# Interface changes in a minibinder against citrate lyase acyl carrier protein

The target was a bacterial citrate lyase acyl carrier protein.

Target sequence: MVLKTVGVAGTLESSDAMITVEPANQGGIVIDISSSVKRQFGRQIEETVLNTIKELGVENANVKVVDKGALNYALIARTKAAVYRAAESNDYKF

Starting binder sequence: MTIEEQLEIIKRLLQKLGDFPLEEKFLEIASAVKQGKGSRKELRRALRRLMRAAKKKVAKEMSQ

The two are predicted to dock like this:
């Protein structure tokens, strides 16, 4: 999947996360996480976002995660939405 | 009709629309199904609401 533009999904509300996915030409998938539980769960949040992006076939991207306590299923859904928006794709995988 | 069949129908409707809020809700419900989150009743109700909303928007866009 080829990223064409910046994709944003989610909100900054409680129990949600805002995900921003930007195209990158190289450097792999770089993830910047802002979360009140980053010390405790930052690796898990990063792993979930990374695996979701890789599953969609994206090799390079700059990603910003602002987590407000999102559950894993929601984190996956917001990441997918941001990627689909960034790729301008409607080929939804579920 | 299975949950998976409902999801597939909704997917096809959303592909016609390009509507981001409905797409986001679709992906959320699909993720909850895959992760085993939520009761089966809640998931079916959410899918019915989403299908209704998607069909309504398709009909509105067809009317120009």
């Amino acid at each position: 999947m080829v990223l064409k533009t910046v994709g944003v999904a989610g909100t900054l509300e409680s129990s949600d996360a805002m995900i921003t996915v930007e195209p990158a030409n190289q450097g792999g998938i770089v993830i910047d996480i802002s979360s009140s539980v980053k010390r405790q769960f930052g690796r898990q949040i990063e792993e979930t976002v990374l695996n979701t992006i890789k599953e969609l076939g994206v090799e390079n991207a700059n990603v910003k995660v602002v987590d407000k306590g999102a559950l894993n299923y929601a984190l996956i859904a917001r990441t997918k939405a941001a990627v689909y928006r960034a790729a301008e794709s409607n080929d939804y995988k579920f | 009709m299975t949950i998976e069949e409902q999801l597939e129908i909704i997917k096809r409707l959303l592909q016609k629309l390009g509507d981001f809020p409905l797409e986001e809700k679709f992906l959320e419900i699909a993720s909850a199904v895959k992760q085993g989150k939520g009761s089966r009743k809640e998931l079916r109700r959410a899918l019915r609401r989403l299908m209704r909303a998607a069909k309504k928007k398709v009909a509105k866009e067809m009317s120009q």

All structures and effects on binding were computed predictions rather than measurements.

## The second helix, between target Tyr73 and Arg85

Benchmarked against the starting design, the first incumbent, A32M+K37I ranked about equally for predicted binding and was not retained. Binder Met32 lay against target Tyr73 as alanine had, while Ile37, in the following loop, lost the lysine's contact with that ring.

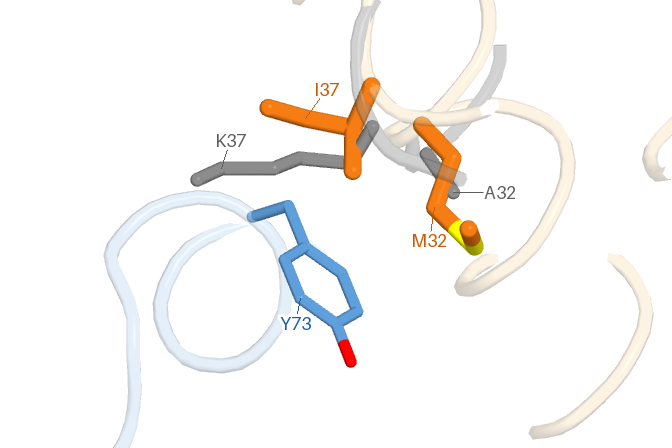
A32M+K37I beside target Tyr73, with old side chains gray, new ones orange and target residues blue. The close-ups each come from a single predicted structure, whose polar contacts are dashed; only those that persist from model to model count as bonds in the text.

The A32P candidate, set against the incumbent, was predicted to be a far weaker binder. Binder Ala32 had touched target Tyr73, but with proline no reliable complex emerged. Proline lacks a backbone amide hydrogen and probably disrupted the second helix.

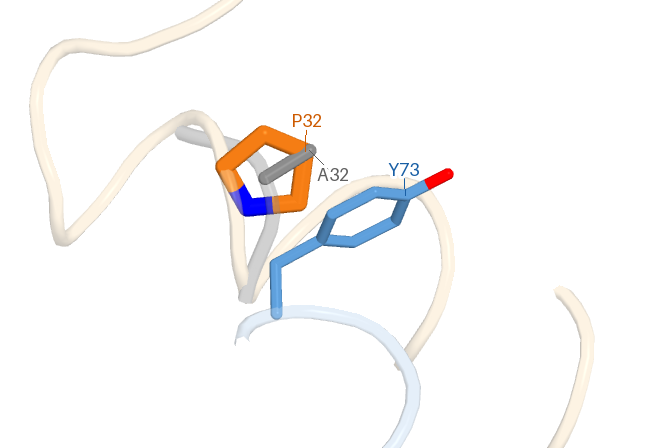
A32P on the earlier pose, with target Tyr73.

The predicted affinity conferred by E24Y trailed far behind the incumbent's. Binder Glu24 had formed a hydrogen bond to the target's Gly10 backbone and a salt bridge with its Arg85. The candidate could not be placed with confidence, perhaps because a bulky ring fitted this site poorly.

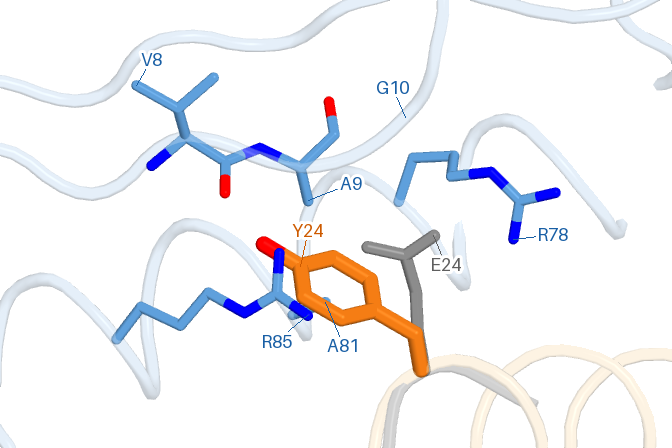
E24Y on the earlier pose, with target Gly10, Arg78 and Arg85.

When F20V was introduced, predicted binding was greatly weakened. Binder Phe20, at the start of the second helix, had rested against target Arg85 and bonded to it through the backbone. Valine gave no dependable pose; its branching close to the main chain may have strained the local conformation.

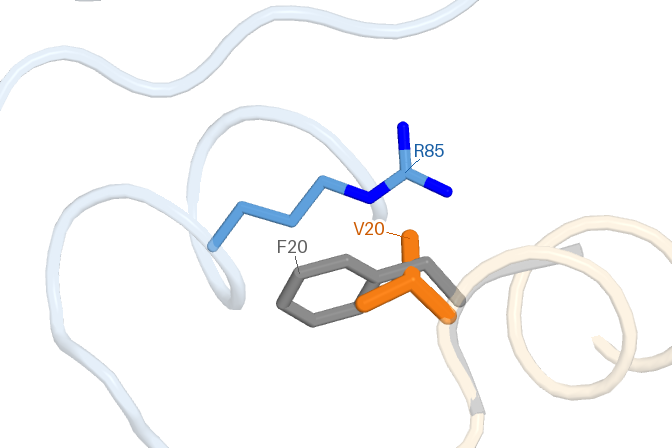
F20V on the earlier pose, with target Arg85.

Modelled binding after F20N improved greatly, and this candidate became the incumbent. Binder Asn20 only grazed target Arg85 and Tyr92, so its own contacts did not explain the gain. Nearby, however, binder Glu23 gained a salt bridge with target Arg85, and binder Glu24 settled against target Ala9 and Arg85. Asparagine often suits the start of a helix and may have positioned these acids better.

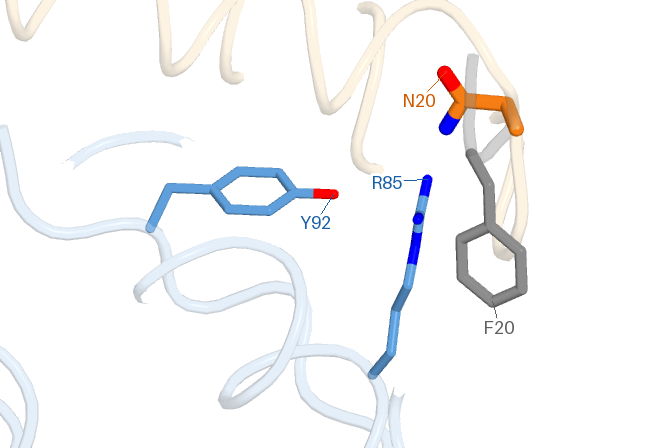
F20N with target Arg85 and Tyr92.

Benchmarked against the incumbent, S31V+K37I ranked higher for predicted binding and was carried forward. Binder Ser31 had touched target Tyr73 and hydrogen-bonded to its backbone, whereas valine nestled among target Tyr73, Ile76, Ala77 and Lys80. Binder Ile37 kept the lysine's contact with the tyrosine, while Ala32 and Gln35 lost theirs. Covering this largely nonpolar patch plausibly outweighed the lost bond, although neither change was tested alone.

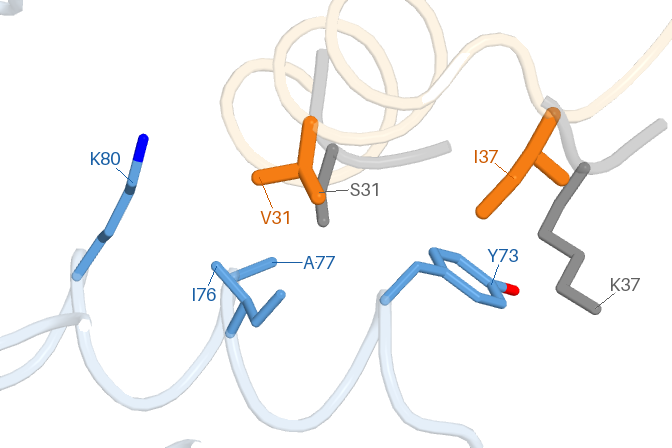
S31V+K37I with target Tyr73, Ile76, Ala77 and Lys80.

## The flanks, at the target's tail and Glu55

The Q15Y+F26Q candidate was predicted to be a far weaker binder than the incumbent. Binder Gln15 had hydrogen-bonded to the backbone of target Asn90, and binder Phe26 had packed against target Tyr92 and Phe94. No credible pose remained, and either the lost bond or the lost aromatic packing could have been responsible.

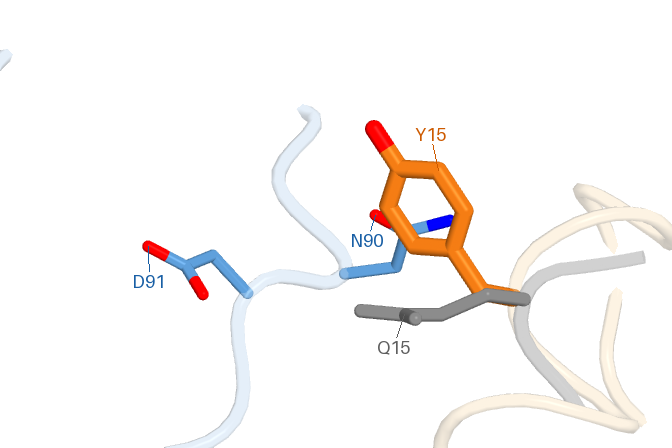
Q15Y on the earlier pose, with target Asn90 and Asp91.

The computed affinity conferred by K34Y+Q35I fell far below the incumbent's. Binder Lys34 had paired with target Glu55, despite the like charge of target Lys80 nearby, while binder Gln35 had only skimmed the surface. Losing the salt bridge seemed the likelier cause, but the candidate's placement was uncertain.

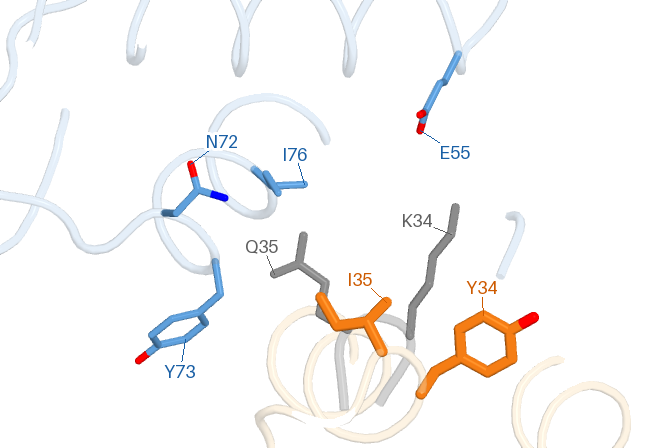
K34Y+Q35I on the earlier pose, with target Glu55, Asn72, Tyr73 and Ile76.

When K11L was introduced into the first helix, predicted binding was sharply weakened. Binder Lys11 had formed a salt bridge with target Asp91, hydrogen-bonded to the target's Tyr92 backbone and lain against its Tyr92 and Phe94. Leucine yielded no reliable complex, presumably because it could supply packing but neither polar interaction.

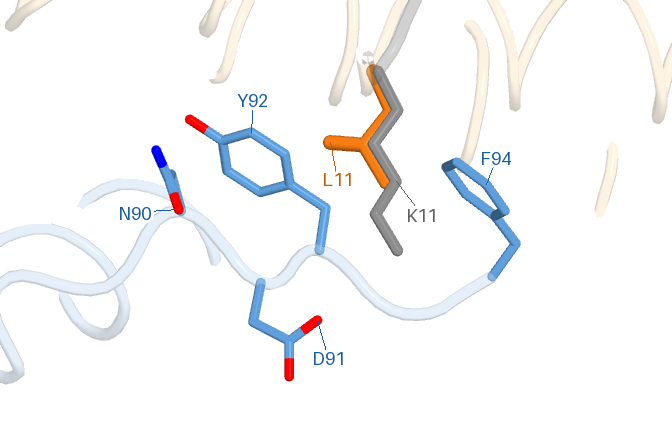
K11L on the earlier pose, with target Asp91, Tyr92 and Phe94.

## The charged contacts across the interface

Modelled binding after E23Y+E24Q deteriorated severely. Both binder glutamates had paired with target Arg85; the first also bonded to target Tyr92, and the second reached target Arg78. The pose became uncertain, which could reflect lost charge complementarity, the tyrosine's bulk or both.

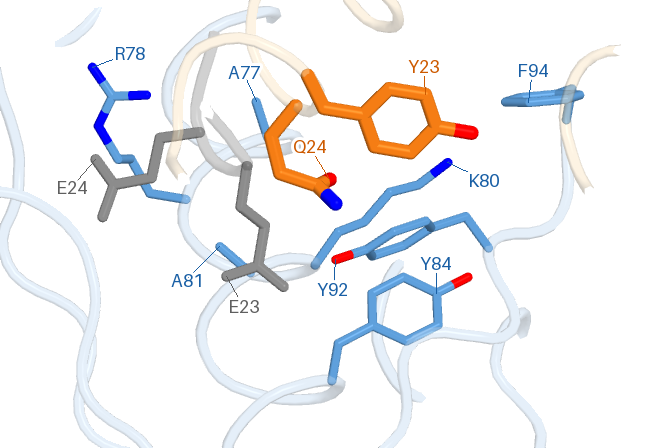
E23Y+E24Q on the earlier pose, with target Arg78, Tyr84 and Tyr92.

Benchmarked against the incumbent, K34Y alone ranked far lower for predicted binding. The salt bridge to target Glu55 disappeared and the binder shifted, its new tyrosine meeting target Phe94 while its Leu7 and Lys11 lost that ring. This change was thus damaging without Q35I, suggesting that the lysine helped hold the binder in register.

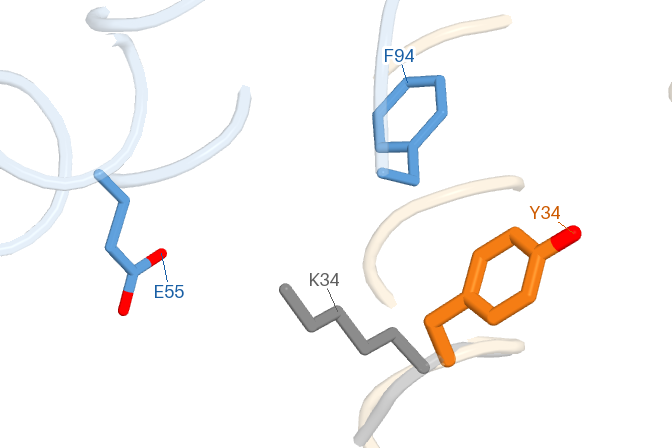
K34Y with target Glu55 and Phe94.

The L7K+E8W+E23Y candidate was predicted to be a much weaker binder than the incumbent. Binder Leu7 had packed against target Phe94, which binder Glu8 scarcely reached, and binder Glu23 had linked target Arg85 and Tyr92. Both candidates containing E23Y lacked a trustworthy pose, which cast suspicion on that change without isolating it.

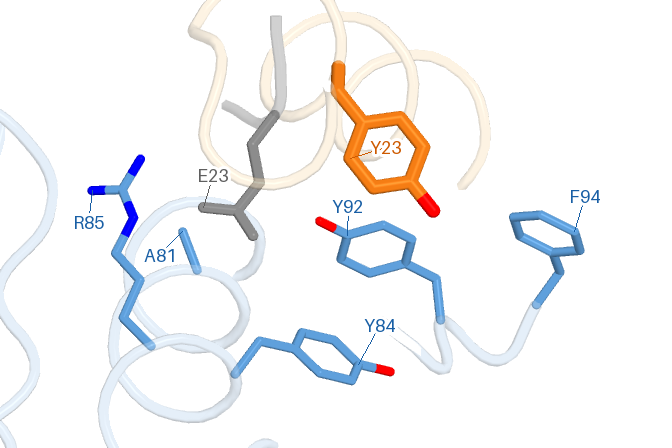
E23Y on the earlier pose, with target Tyr84, Arg85 and Tyr92.

The expected affinity conferred by Q15Y+E28K trailed the incumbent's by a wide margin. Binder Glu28 had paired with target Arg78, which a lysine would probably repel, and the glutamine that bonded to target Asn90 was also gone. No convincing pose emerged, and the two effects could not be separated.

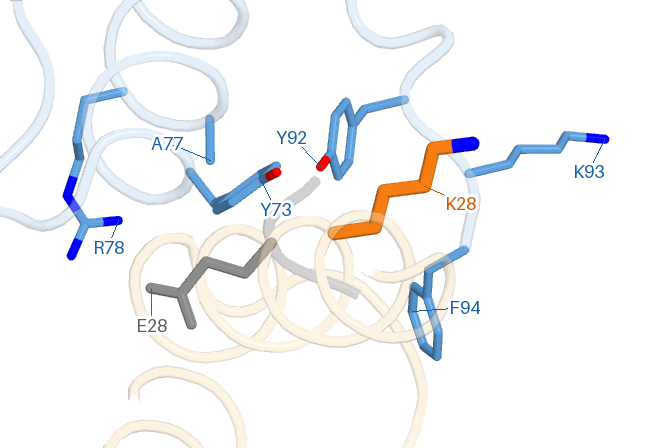
E28K with target Tyr73, Ala77 and Arg78.

## The rim and centre of the helical face

When P21E+A32M+A46M was introduced, predicted binding was improved, and the candidate became the incumbent. Binder Met32 reached target Tyr73, which Ala32 had ceased to touch, while positions 21 and 46 made no lasting target contact before or after. Binder Asn20 gained packing and a backbone hydrogen bond with target Arg85, although binder Lys11 lost its salt bridge. Methionine offered the most direct explanation, but it had brought no gain alongside K37I earlier, and the other changes may have acted indirectly.

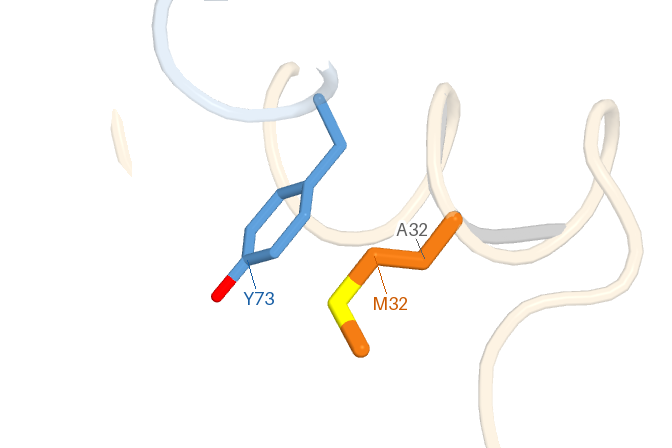
A32M with target Tyr73.

Computed binding after E23L+L27M+E28Y deteriorated. Binder Leu23 still lay against target Tyr92, binder Met27 spread more widely than leucine, and binder Tyr28 hydrogen-bonded to target Tyr73. However, the replaced glutamates' salt bridges to target Arg85 and Arg78 were lost. Broader packing and a new bridge from binder Asp19 to target Arg85 apparently did not compensate.

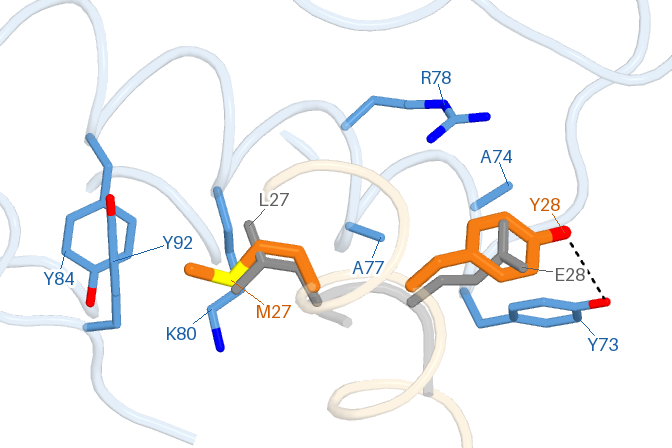
L27M+E28Y with target Tyr73, Arg78, Tyr84 and Tyr92.

Benchmarked against the incumbent, L7K+E24L+L27I ranked about equally for predicted binding and was not retained. Binder Lys7 kept the contact with target Phe94, which binder Ile27 now also reached at the expense of target Tyr84. Binder Leu24 traded the glutamate's polar bonds for packing against target Ala77 and Arg78, so charge there appeared dispensable in this combination.

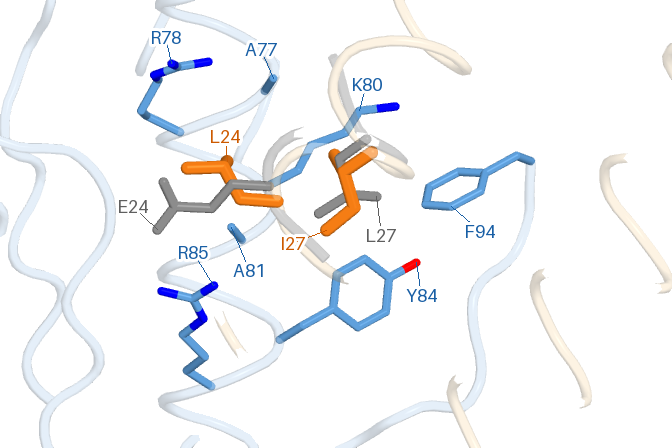
E24L+L27I with target Ala77, Arg78, Arg85 and Phe94.

The E8I+N20W candidate, set against the incumbent, was predicted to be a far weaker binder. Binder Ile8 only brushed target Phe94, against which the glutamate had by then settled, and binder Val31 lost target Lys80. Binder Trp20 preserved the asparagine's interactions with target Arg85, so the contacts did little to explain so large a decline.

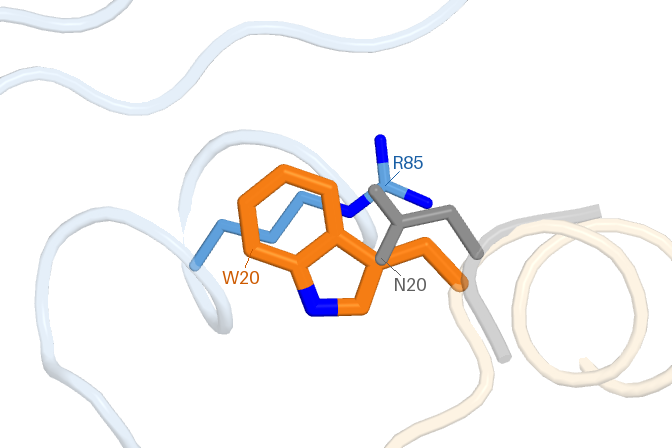
N20W with target Arg85.

The predicted affinity conferred by L27I alone trailed that of the incumbent. Binder Leu27 had sat among target Lys80, Ala81 and Tyr84; isoleucine kept these and added target Ala77 and Tyr92. As with methionine, wider contact brought no benefit, suggesting that leucine's shape fitted better. The result also implied that L7K, E24L or both had offset this cost earlier.

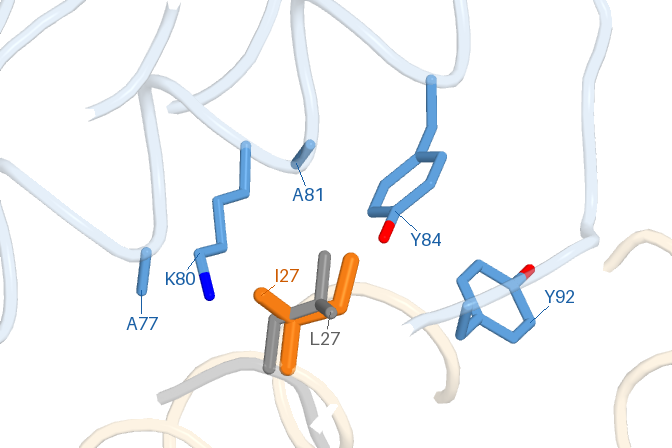
L27I with target Ala77, Lys80, Ala81, Tyr84 and Tyr92.

## The interface as a whole

The best design carried F20N+P21E+S31V+A32M+K37I+A46M. Its interface was modelled with confidence, and its predicted binding far exceeded that of the starting design.

Final binder sequence: MTIEEQLEIIKRLLQKLGDNELEEKFLEIAVMVKQGIGSRKELRRMLRRLMRAAKKKVAKEMSQ

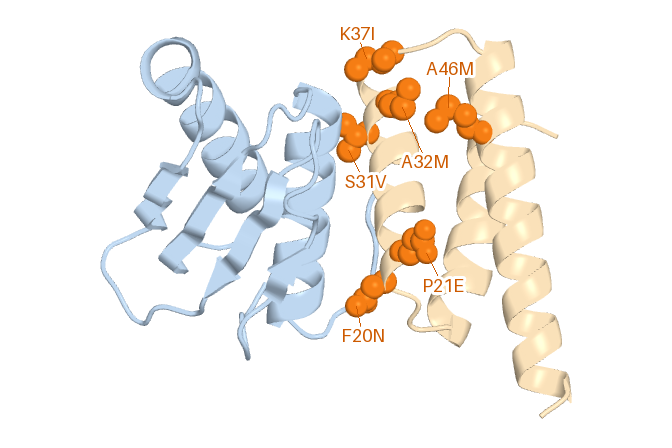
The final complex, with the target pale blue, the binder pale orange and side chains that differ from the start as orange spheres.

The predictions favored a second helix with a nonpolar centre and charged borders. Binder Leu27 and Val31 covered the target helix from Tyr73 to Tyr84, with binder Met32 and Ile37 against target Tyr73. Glutamates at binder positions 23 and 28 met target Arg85 and Arg78, and binder Lys34 met target Glu55. Binder position 24 accepted glutamate or, in one combination, leucine, while asparagine was the best residue tried at position 20. The target's tail, from Asn90 to Phe94, was held by hydrogen bonds from binder Lys11 and Gln15 and by packing from binder Leu7 and Phe26.

Among single changes to the binder, the predictions disfavored leucine at 11, valine at 20, tyrosine at 24 or 34, isoleucine at 27 and proline at 32. Less directly, combined changes argued against tryptophan at 20 and against giving up Gln15, Phe26 or the acids at 23 and 28.